A glutamate at the start of a target strand places a negative charge amid a largely hydrophobic site. The target is an LLM class flavin-dependent oxidoreductase from Actinomycetes, possibly a single domain of it, and the binder is a 63-residue minibinder.

Target sequence: MAARSLLAKQTATLDRMSGGRFVFGVGIGGRADDHRAAGVPVSQRGRILDAQLGDLRRIWAGQAYRQSLIGPAPATVGGPRVLIGGFAPAALSRVARFADGFLCAAPLTWAGRLVGTVRDQWAEAGRPGRPRLVCQINVAIGPASVIDRARQAIGSYYAFVDRPDHRPGPITDPVRLAETVAAYREFGADELMLYCWADDPHQVEALAPLLTAGPAISPGTP

Starting binder: MPFDIDDLRDEDLAARGRLVAFYDADEDRIVQVLLADEDNREALPILDRGRDIFVLRVPFREE

The predicted pose of the binder on its target:
């Protein structure tokens, strides 16, 4: 109860203070290893998350929660945009049920199947349009020492994952990165998030041109 | 320690750009908050505490 009230207040506050520019990302590990580490069975964690998401939507809409109104209200009507991530079928099904879009961390080699599933479920649920697709990749640009530290950090971060087809990167070559960004655009992503695993100032300088020089789809204009 | 929104500075929250928070259902808390504009220079990297991670966003289509 208190955690759901707190989360609703936090997210509404972020939405108001950002002037409606807030996006709420939600995940449980779509991987069994995440749930095993938490000590909660996958089916139980999914049920808990479904209830939390339903409660958040009601609270954001101004409905009473346990006979109390939870403030403040978000600036965005109906609450902030919600993106849901995961790999398992249960995680994908939550996108059409609770979200505005999908956070896809899968590499392009198998992202198509996940996105296809999400889009089919979206249409089956009668949702208009298509779910927003936000993809993410790991990058580290710079000297060999920067790249080696990034690989070690990424390896440590994903150490609990035992999946032979999991290739978390990083992408280390600027030409390859530009090609990858273009590939995600052609794939149909609405946005690509670059997780930059280096604290080297040259990292920012190397990546900045991709943010300003790349071909962008103008807002509302084909 | 759970993420605390009060750790964000008021000027970061009042700013420009997009704000993204990631909720981890297993930990039942917000684990990452990003404040990013087209330069992505003010991202707040709280993913996996103690790691210096920046997130740069490449939009292809507006919401």
């Amino acid at each position: 109860m208190a955690a759901r009230s707190l989360l609703a207040k936090q997210t509404a506050t972020l939405d108001r203070m950002s002037g409606g520019r807030f996006v709420f990302g939600v995940g449980i590990g779509g991987r069994a290893d995440d749930h095993r580490a938490a000590g909660v069975p996958v089916s139980q964690r999914g049920r808990i998350l479904d209830a939390q998401l339903g409660d958040l939507r009601r609270i954001w809409a101004g409905q009473a929660y346990r006979q109390s109104l939870i403030g403040p209200a978000p600036a965005t009507v109906g609450g902030p945009r919600v993106l849901i991530g995961g790999f398992a079928p249960a995680a994908l099904s939550r996108v059409a049920r609770f979200a505005d879009g999908f956070l896809c961390a899968a590499p392009l080699t198998w992202a198509g199947r996940l996105v296809g599933t999400v889009r089919d479920q979206w249409a089956e649920a009668g949702r208009p349009g298509r779910p927003r697709l936000v993809c993410q990749i790991n990058v580290a640009i710079g000297p060999a020492s920067v790249i080696d530290r990034a690989r070690q950090a990424i390896g440590s971060y994903y150490a609990f994952v035992d999946r032979p087809d999991h290739r978390p990167g990083p992408i280390t070559d600027p030409v390859r990165l530009a090609e990858t960004v273009a590939a995600y655009r052609e794939f149909g992503a609405d946005e690509l998030m670059l997780y930059c695993w280096a604290d080297d100032p040259h990292q920012v300088e190397a990546l900045a041109p991709l943010l300003t020089a790349g071909p962008a789809i103008s807002p509302g204009t084909p | 320690m759970p993420f605390d929104i009060d750790d964000l500075r008021d000027e970061d929250l009042a700013a420009r750009g997009r704000l993204v928070a990631f909720y981890d259902a297993d930990e039942d808390r917000i684990v990452q908050v990003l404040l990013a504009d087209e330069d992505n220079r003010e991202a707040l990297p709280i993913l996996d505490r103690g790691r210096d991670i920046f997130v740069l966003r490449v939009p292809f289509r507006e919401e």

All structures are predictions, and each effect comes from comparing computed interfaces, with nothing measured. Initially, the binder's first strand pairs with target residues Arg21 to Gly27, and its fourth strand and the following loop with Asp190 to Cys196. The glutamate, Glu191, forms salt bridges with binder Arg18 and Arg57. Throughout, mutated residues belong to the binder and their contact partners to the target.

The first mutant combines p.Ile30Leu, p.Gln32Leu and p.Arg57Lys. Ile30 rests against target Leu7, Gln32 hydrogen-bonds to Tyr195, and Arg57 pairs with Glu191. Engineered into the starting design, these mutations loosen predicted binding. No reliable complex emerges. Leucine cannot supply glutamine's side-chain hydrogen bond, which may contribute.

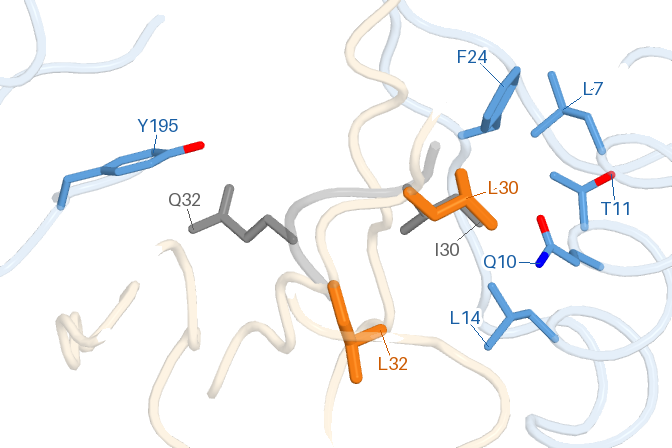
Binder p.Ile30Leu and p.Gln32Leu near target Leu7 and Tyr195, with old side chains gray, new ones orange and target residues blue. These views use one predicted model apiece and draw its polar contacts as dashes; the discussion ignores those that don't recur across predictions.

In p.Asp24Glu, p.Leu56Glu and p.Arg61Gly, the original residues respectively graze target Gly27, nestle among Cys196, Leu207 and Leu211, and form a salt bridge with Asp190. Against the starting design, the mutant is predicted to bind more weakly. Its placement is uncertain, but burying a carboxylate among leucines would plausibly be costly.

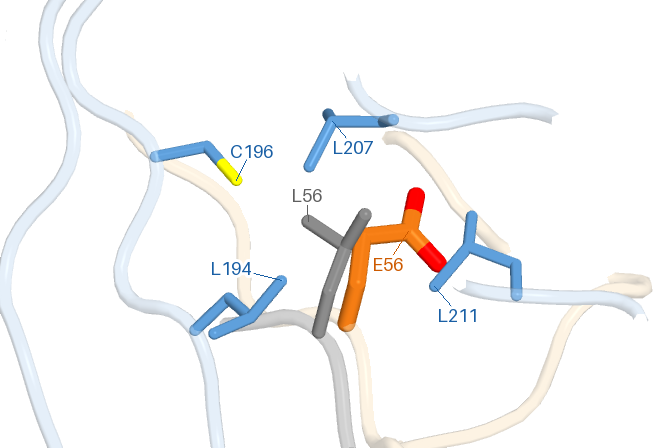
Binder p.Leu56Glu with target Leu194, Cys196, Leu207 and Leu211.

Next come p.Leu13Asn, p.Leu47Gln and p.Asp52Ala. Leu13 touches target Met17, Leu47 has no lasting partner, and Asp52 lies against Asp199. The predicted outcome is a loss of affinity. There is no dependable model to explain it, though asparagine seems a poor partner for a nonpolar methionine.

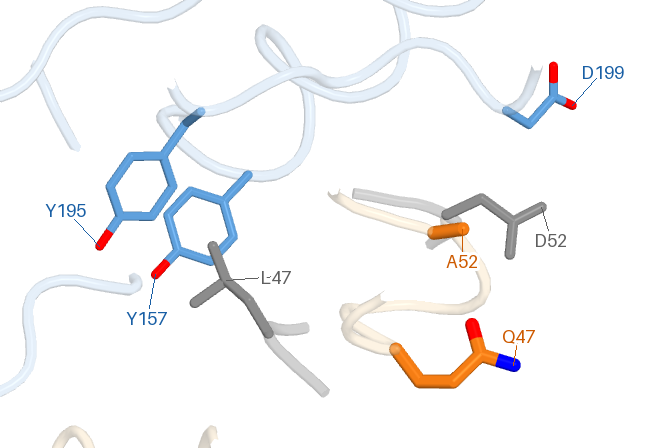
Binder p.Asp52Ala and p.Leu47Gln with target Tyr157, Tyr195 and Asp199.

Another mutant carries p.Leu13Ala, p.Ala15Val, p.Phe22Val and p.Phe60His. Leu13 meets target Met17, the Ala15 backbone bonds to Arg21, and Phe22 covers Gly25 and Leu103. Phe60 fills a pocket bounded by Val181, Tyr184, Arg185 and Leu192. Together, the mutations greatly loosen predicted binding. The binder cannot be placed with confidence, perhaps because hydrophobic surface shrinks at several sites at once.

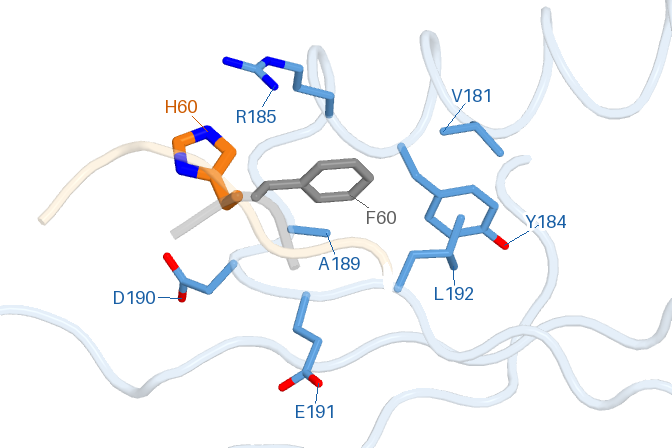
Binder p.Phe60His with target Val181, Tyr184, Arg185 and Leu192.

With the starting design still standing, p.Ala15Pro, p.Arg16Asn and p.Phe54Thr enter together. Ala15 bonds to target Arg21 through its backbone, Arg16 only brushes that residue, and Phe54 pairs with the Cys196 backbone. This mutant is predicted to bind far more tightly and becomes the best design so far. Asn16 takes over the backbone bond to Arg21, Thr54 keeps the strand pairing, and binder Leu8 reaches Met17. Proline may stiffen the loop, and removing an arginine beside Arg21 may ease repulsion.

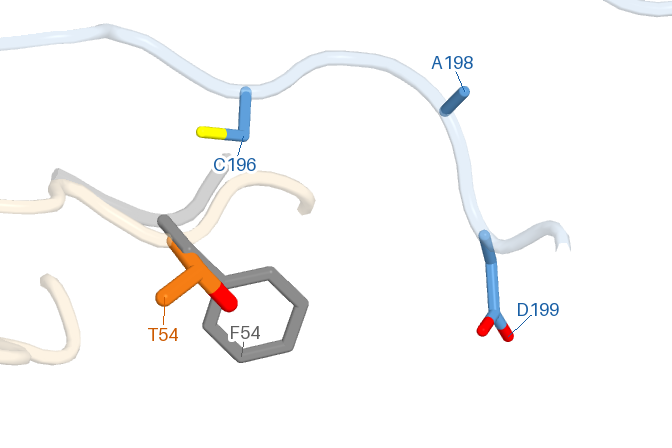
Binder p.Phe54Thr with target Cys196, Ala198 and Asp199.

On this background come p.Asp6Glu, p.Phe22Met, p.Tyr23Phe and p.Glu62Arg. Asp6 and Glu62 skim target Gln10 and Arg132, and Phe22 covers Gly25 and Leu103. Tyr23 lies against Leu7 and Phe24 while hydrogen-bonding to Gln52. The predicted outcome is reduced affinity. Met22 keeps the old contacts, but Phe23 has no hydroxyl for Gln52, and binder Arg18 loses its bridge to Glu191. Either loss could matter.

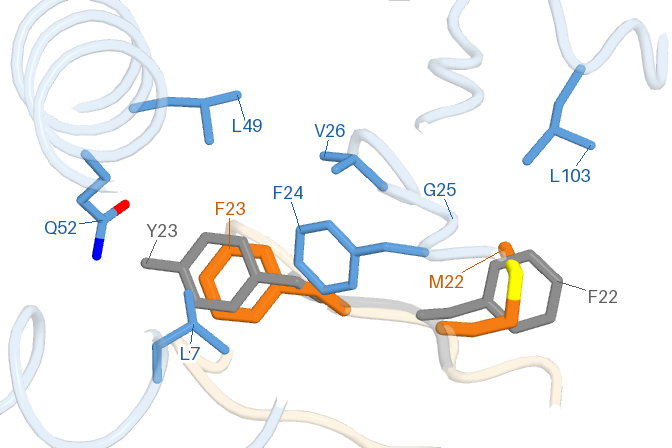
Binder p.Tyr23Phe and p.Phe22Met with target Leu7, Phe24, Gln52 and Leu103.

The mutations p.Tyr23Met, p.Arg49Ile and p.Thr54Trp alter the same tyrosine, an arginine touching target Tyr157, and the threonine paired with Cys196. Built into the best design so far, they sharply loosen predicted binding. Met23 touches Gln52 without the hydrogen bond, and Ile49 loses contact. Trp54 adds packing against Cys196 and Leu207, yet both aromatics seen here occur in designs ranked below the threonine one, so bulk may be unhelpful.

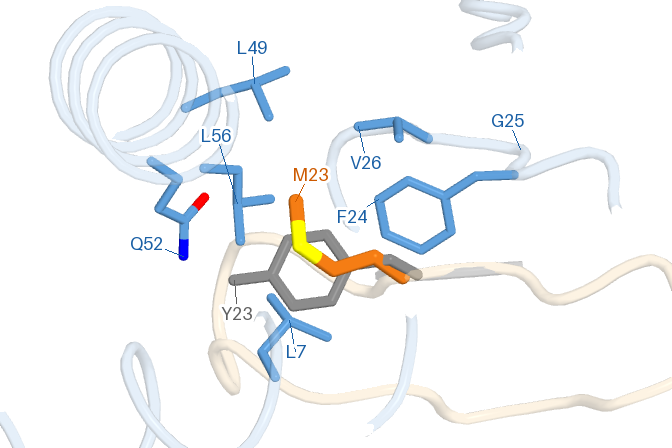
Binder p.Tyr23Met with target Leu7, Phe24, Val26 and Gln52.

Three hydrophobic residues change in p.Leu13Ile, p.Leu19Val and p.Phe60Trp. Leu13 meets target Met17, Leu19 touches Leu14, Ser18 and Phe22, and Phe60 occupies the Val181 pocket. Versus the best design so far, the mutant is predicted to bind more tightly, and it is carried forward. Ile13 retains Met17, Val19 gives up Leu14, and Trp60 keeps the pocket contacts while reaching Pro215. The larger ring may fill the pocket better, and valine generally favors strands.

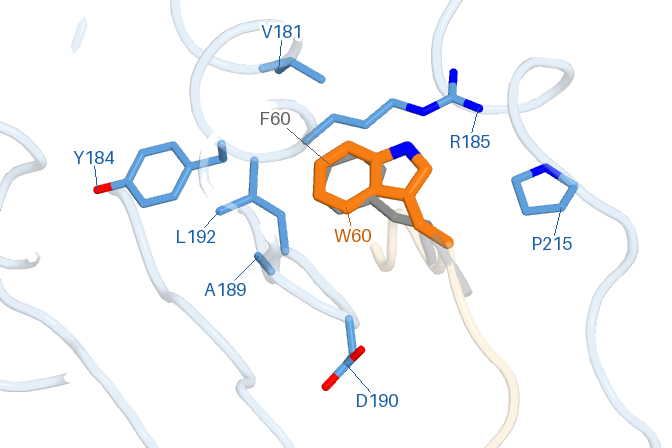
Binder p.Phe60Trp with target Val181, Tyr184, Arg185, Leu192 and Pro215.

The next mutant joins p.Val20Arg, p.Ala25Met and p.Asn40Gly with the reversion p.Trp60Phe. Val20 touches target Val23, Ala25 bonds to the Gly27 backbone beside Ile28 and Leu49, Asn40 meets Ile217, and Trp60 holds the pocket. Affinity is predicted to fall. Arg20 gains a bridge to Glu191 as binder Arg18 loses its own, suggesting a mere exchange. Met25 adds contacts, but Gly40 lets go of Ile217 and Phe60 falls short of Pro215.

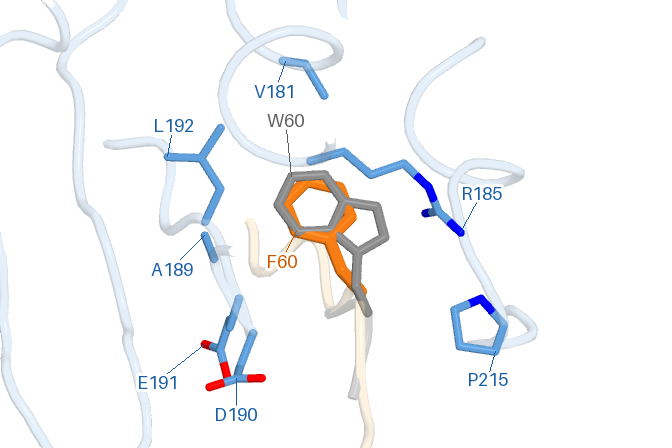
Binder p.Trp60Phe with target Val181, Arg185, Leu192 and Pro215.

In p.Asp10Pro, p.Leu44Arg, p.Asp48Pro and p.Pro59Leu, Asp10 starts at the fringe of target Met17 and Pro59 against Ile217, while Leu44 and Asp48 have no steady partners. Engineered into the best design so far, these mutations tighten predicted binding and are all kept. Pro10 settles against Met17, Leu59 lies along Glu191, and binder Phe22 reaches Met193. Arg44 and Pro48 stay clear of the target. Better packing and stiffer loops could both contribute.

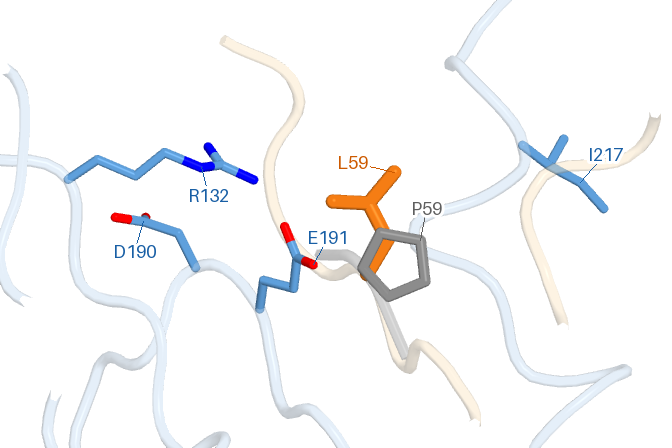
Binder p.Pro59Leu with target Arg132, Asp190, Glu191 and Ile217.

Two reversions, p.Val19Leu and p.Leu59Pro, then accompany p.Ala25Met. Val19 touches target Ser18 and Phe22, Leu59 meets Glu191, and Ala25 bonds to Gly27. Compared with the best design so far, the mutant is predicted to bind much more weakly. Leu19 regains Leu14, but Pro59 makes only glancing contacts and Met25 loses the backbone bond. The cost may lie in disturbing the ends of both pairing strands.

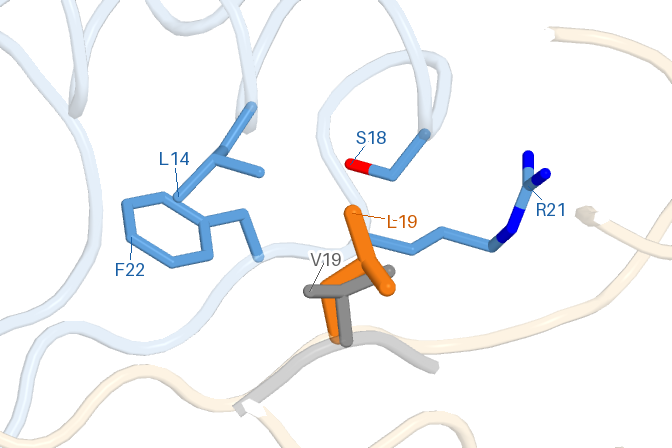
Binder p.Val19Leu with target Leu14, Ser18, Arg21 and Phe22.

The mutations p.Val20Leu, p.Ala21Glu, p.Ala25Tyr and p.Val58Lys all fall along the paired segments. Val20 touches target Val23, Ala21 faces Phe22, Ala25 adjoins Ile28 and Leu49, and Val58 meets Leu194. The predicted outcome is a large loss of affinity. No trustworthy arrangement is found, possibly because larger, charged side chains at 21 and 58 confront nonpolar surfaces.

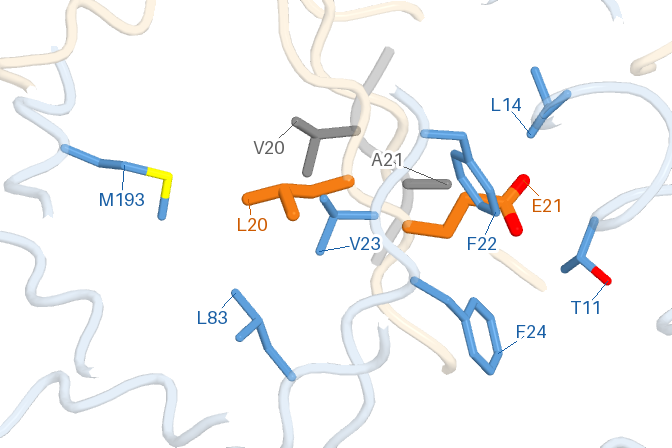
Binder p.Ala21Glu and p.Val20Leu with target Leu14, Phe22, Val23 and Met193.

Next are p.Tyr23Ile, p.Ala25Asn and p.Arg61His. Tyr23 bonds to target Gln52, both it and Ala25 pair with Gly27, and Arg61 lies against Asp190. Added to the best design so far, the mutations loosen predicted binding. His61 hydrogen-bonds to Asp190, but the Gln52 bond and both links to Gly27 disappear, suggesting a frayed strand end.

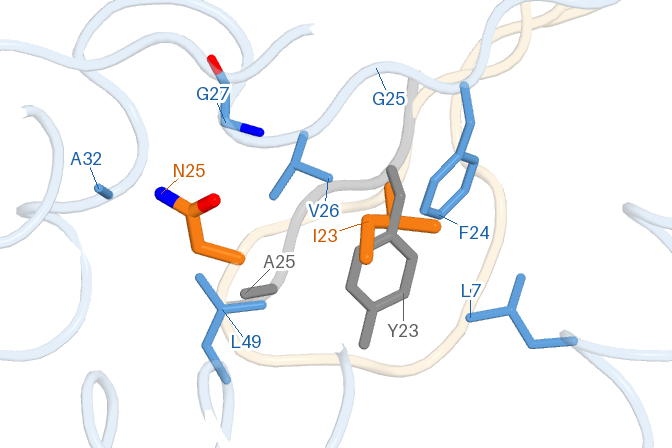
Binder p.Tyr23Ile and p.Ala25Asn with target Phe24, Gly27, Ala32 and Leu49.

With p.Phe22Glu, p.Arg41Leu and p.Glu62Met, the changes involve a ring against target Gly25, Leu103 and Met193, a hydrogen bond to the Leu211 backbone, and a faint contact with Arg132. This mutant is predicted to bind more weakly than the best design so far. The binder shifts, Met62 takes the pocket that held Trp60, and Glu22 turns to Ile28 and Gly29. The pocket may be attracting a competing hydrophobic residue.

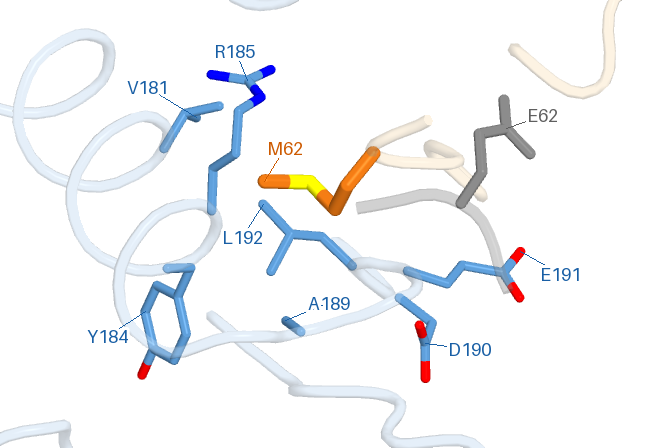
Binder p.Glu62Met with target Val181, Tyr184, Arg185 and Leu192, the old binder overlaid on the new pose.

Another combination is p.Ala25Arg, p.Val58Tyr and p.Glu62Val. Ala25 and Val58 bond to the backbones of target Gly27 and Leu192, while Glu62 grazes Arg132. The prediction is a loss of affinity. Arg25 touches Leu49, Tyr58 meets Met193 and Val62 finds Ile217, but both backbone links are gone. The larger side chains probably disrupt strand pairing.

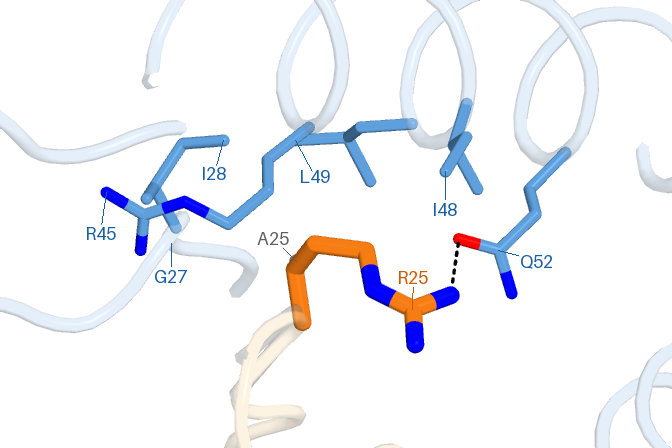
Binder p.Ala25Arg with target Gly27, Ile28, Arg45 and Leu49.

In p.Leu8Pro, p.Pro15Phe and p.Leu56Tyr, Leu8 starts against target Met17, Pro15 now has a backbone bond to Arg21, and Leu56 sits among Leu194, Cys196, Leu207 and Leu211. Introduced into the best design so far, the mutations loosen predicted binding. Phe15 loses contact, and although Pro8 keeps Met17, binder Pro10 leaves it. Tyr56 retains leucine's partners, so the contacts point more toward a disturbed loop.

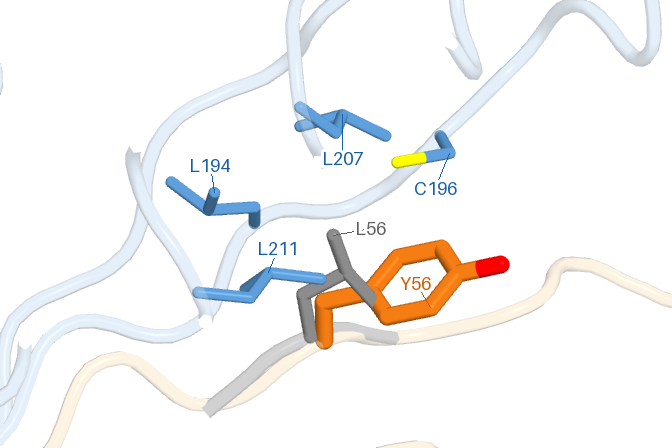
Binder p.Leu56Tyr with target Leu194, Cys196, Leu207 and Leu211.

The mutations p.Arg41Trp, p.Arg61Trp and p.Glu63Asp affect residues that respectively bond to the target Leu211 backbone, bond to Arg132 and Asp190, and form a salt bridge with Arg81. Against the best design so far, weaker binding is predicted. Trp41 leans on Leu211, and the binder shifts, with Trp61 against Val181, Arg185 and Leu192 and Asp63 bridging to Arg185. Again, a new hydrophobic residue seems to compete for the pocket.

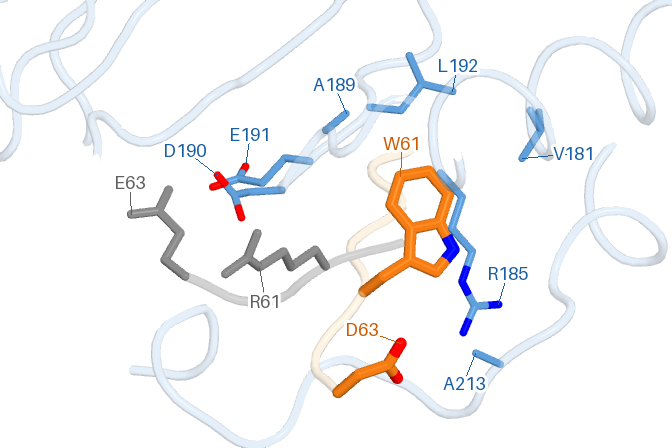
Binder p.Arg61Trp and p.Glu63Asp with target Val181, Arg185 and Leu192, the old binder overlaid on the new pose.

A further mutant carries p.Gly17Ala, p.Arg18Glu, p.Asp52Gln and p.Val58Thr. Gly17 bonds to target Arg21, Arg18 pairs with Glu191, Asp52 lies near the like-charged Asp199, and Val58 touches Leu194. The predicted outcome is lower affinity. Gln52 of the binder finds Tyr195, but Ala17 loses its bond, Glu18 forfeits the salt bridge, and Thr58 keeps its backbone pairing without the Leu194 contact. These losses presumably outweigh any relief of repulsion near Asp199.

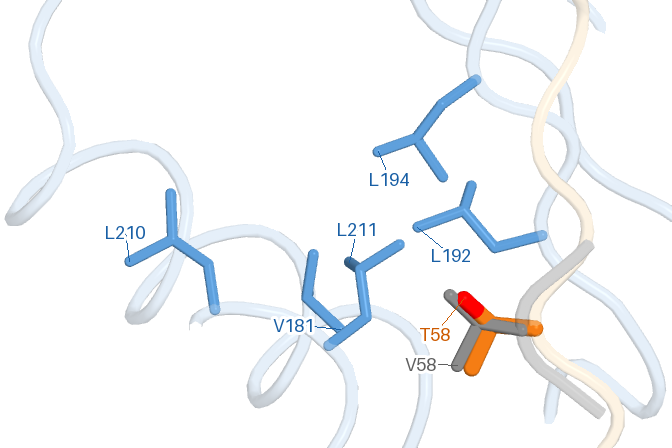
Binder p.Val58Thr with target Leu192, Leu194, Leu210 and Leu211.

The best design overall carries p.Asp10Pro, p.Leu13Ile, p.Ala15Pro, p.Arg16Asn, p.Leu19Val, p.Leu44Arg, p.Asp48Pro, p.Phe54Thr, p.Pro59Leu and p.Phe60Trp. It is predicted to bind far better than the start, with a confidently modelled interface.

Final binder: MPFDIDDLRPEDIAPNGRVVAFYDADEDRIVQVLLADEDNREARPILPRGRDITVLRVLWREE

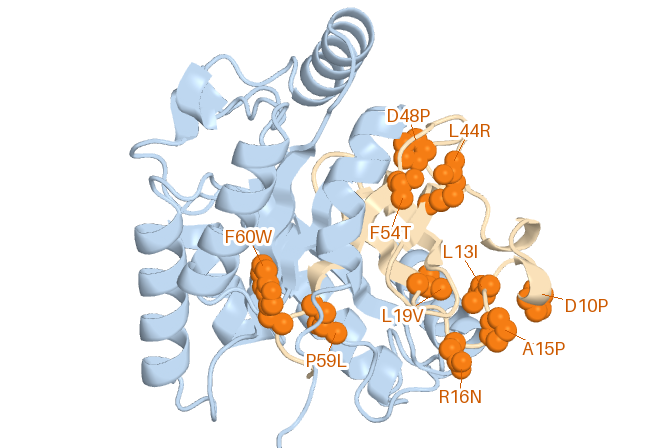
The final complex, with the target pale blue, the binder pale orange and side chains that differ from the start as orange spheres.

Because mutations always arrive in groups, the preferences of single positions remain inferences. The predictions favor a binder that pairs its backbone with both target strands. Along the first, they favor binder Val19, small alanines at 21 and 25, Phe22 against target Leu103 and Met193, and Tyr23 with its hydroxyl toward target Gln52. Along the second, they favor compact Thr54 and nonpolar Leu56, Val58 and Leu59, followed by Trp60 in the pocket at target Val181. Around this core, they favor nonpolar residues at binder positions 8, 10 and 13 for target Met17, a loop at 14 to 17 offering its backbone to target Arg21, and arginines at 18 and 57 for target Glu191. They disfavor enlarging binder Ala25, removing the Tyr23 hydroxyl, putting charges at 21, 22, 56 or 58, and adding hydrophobic residues at 61 or 62 that could compete with Trp60.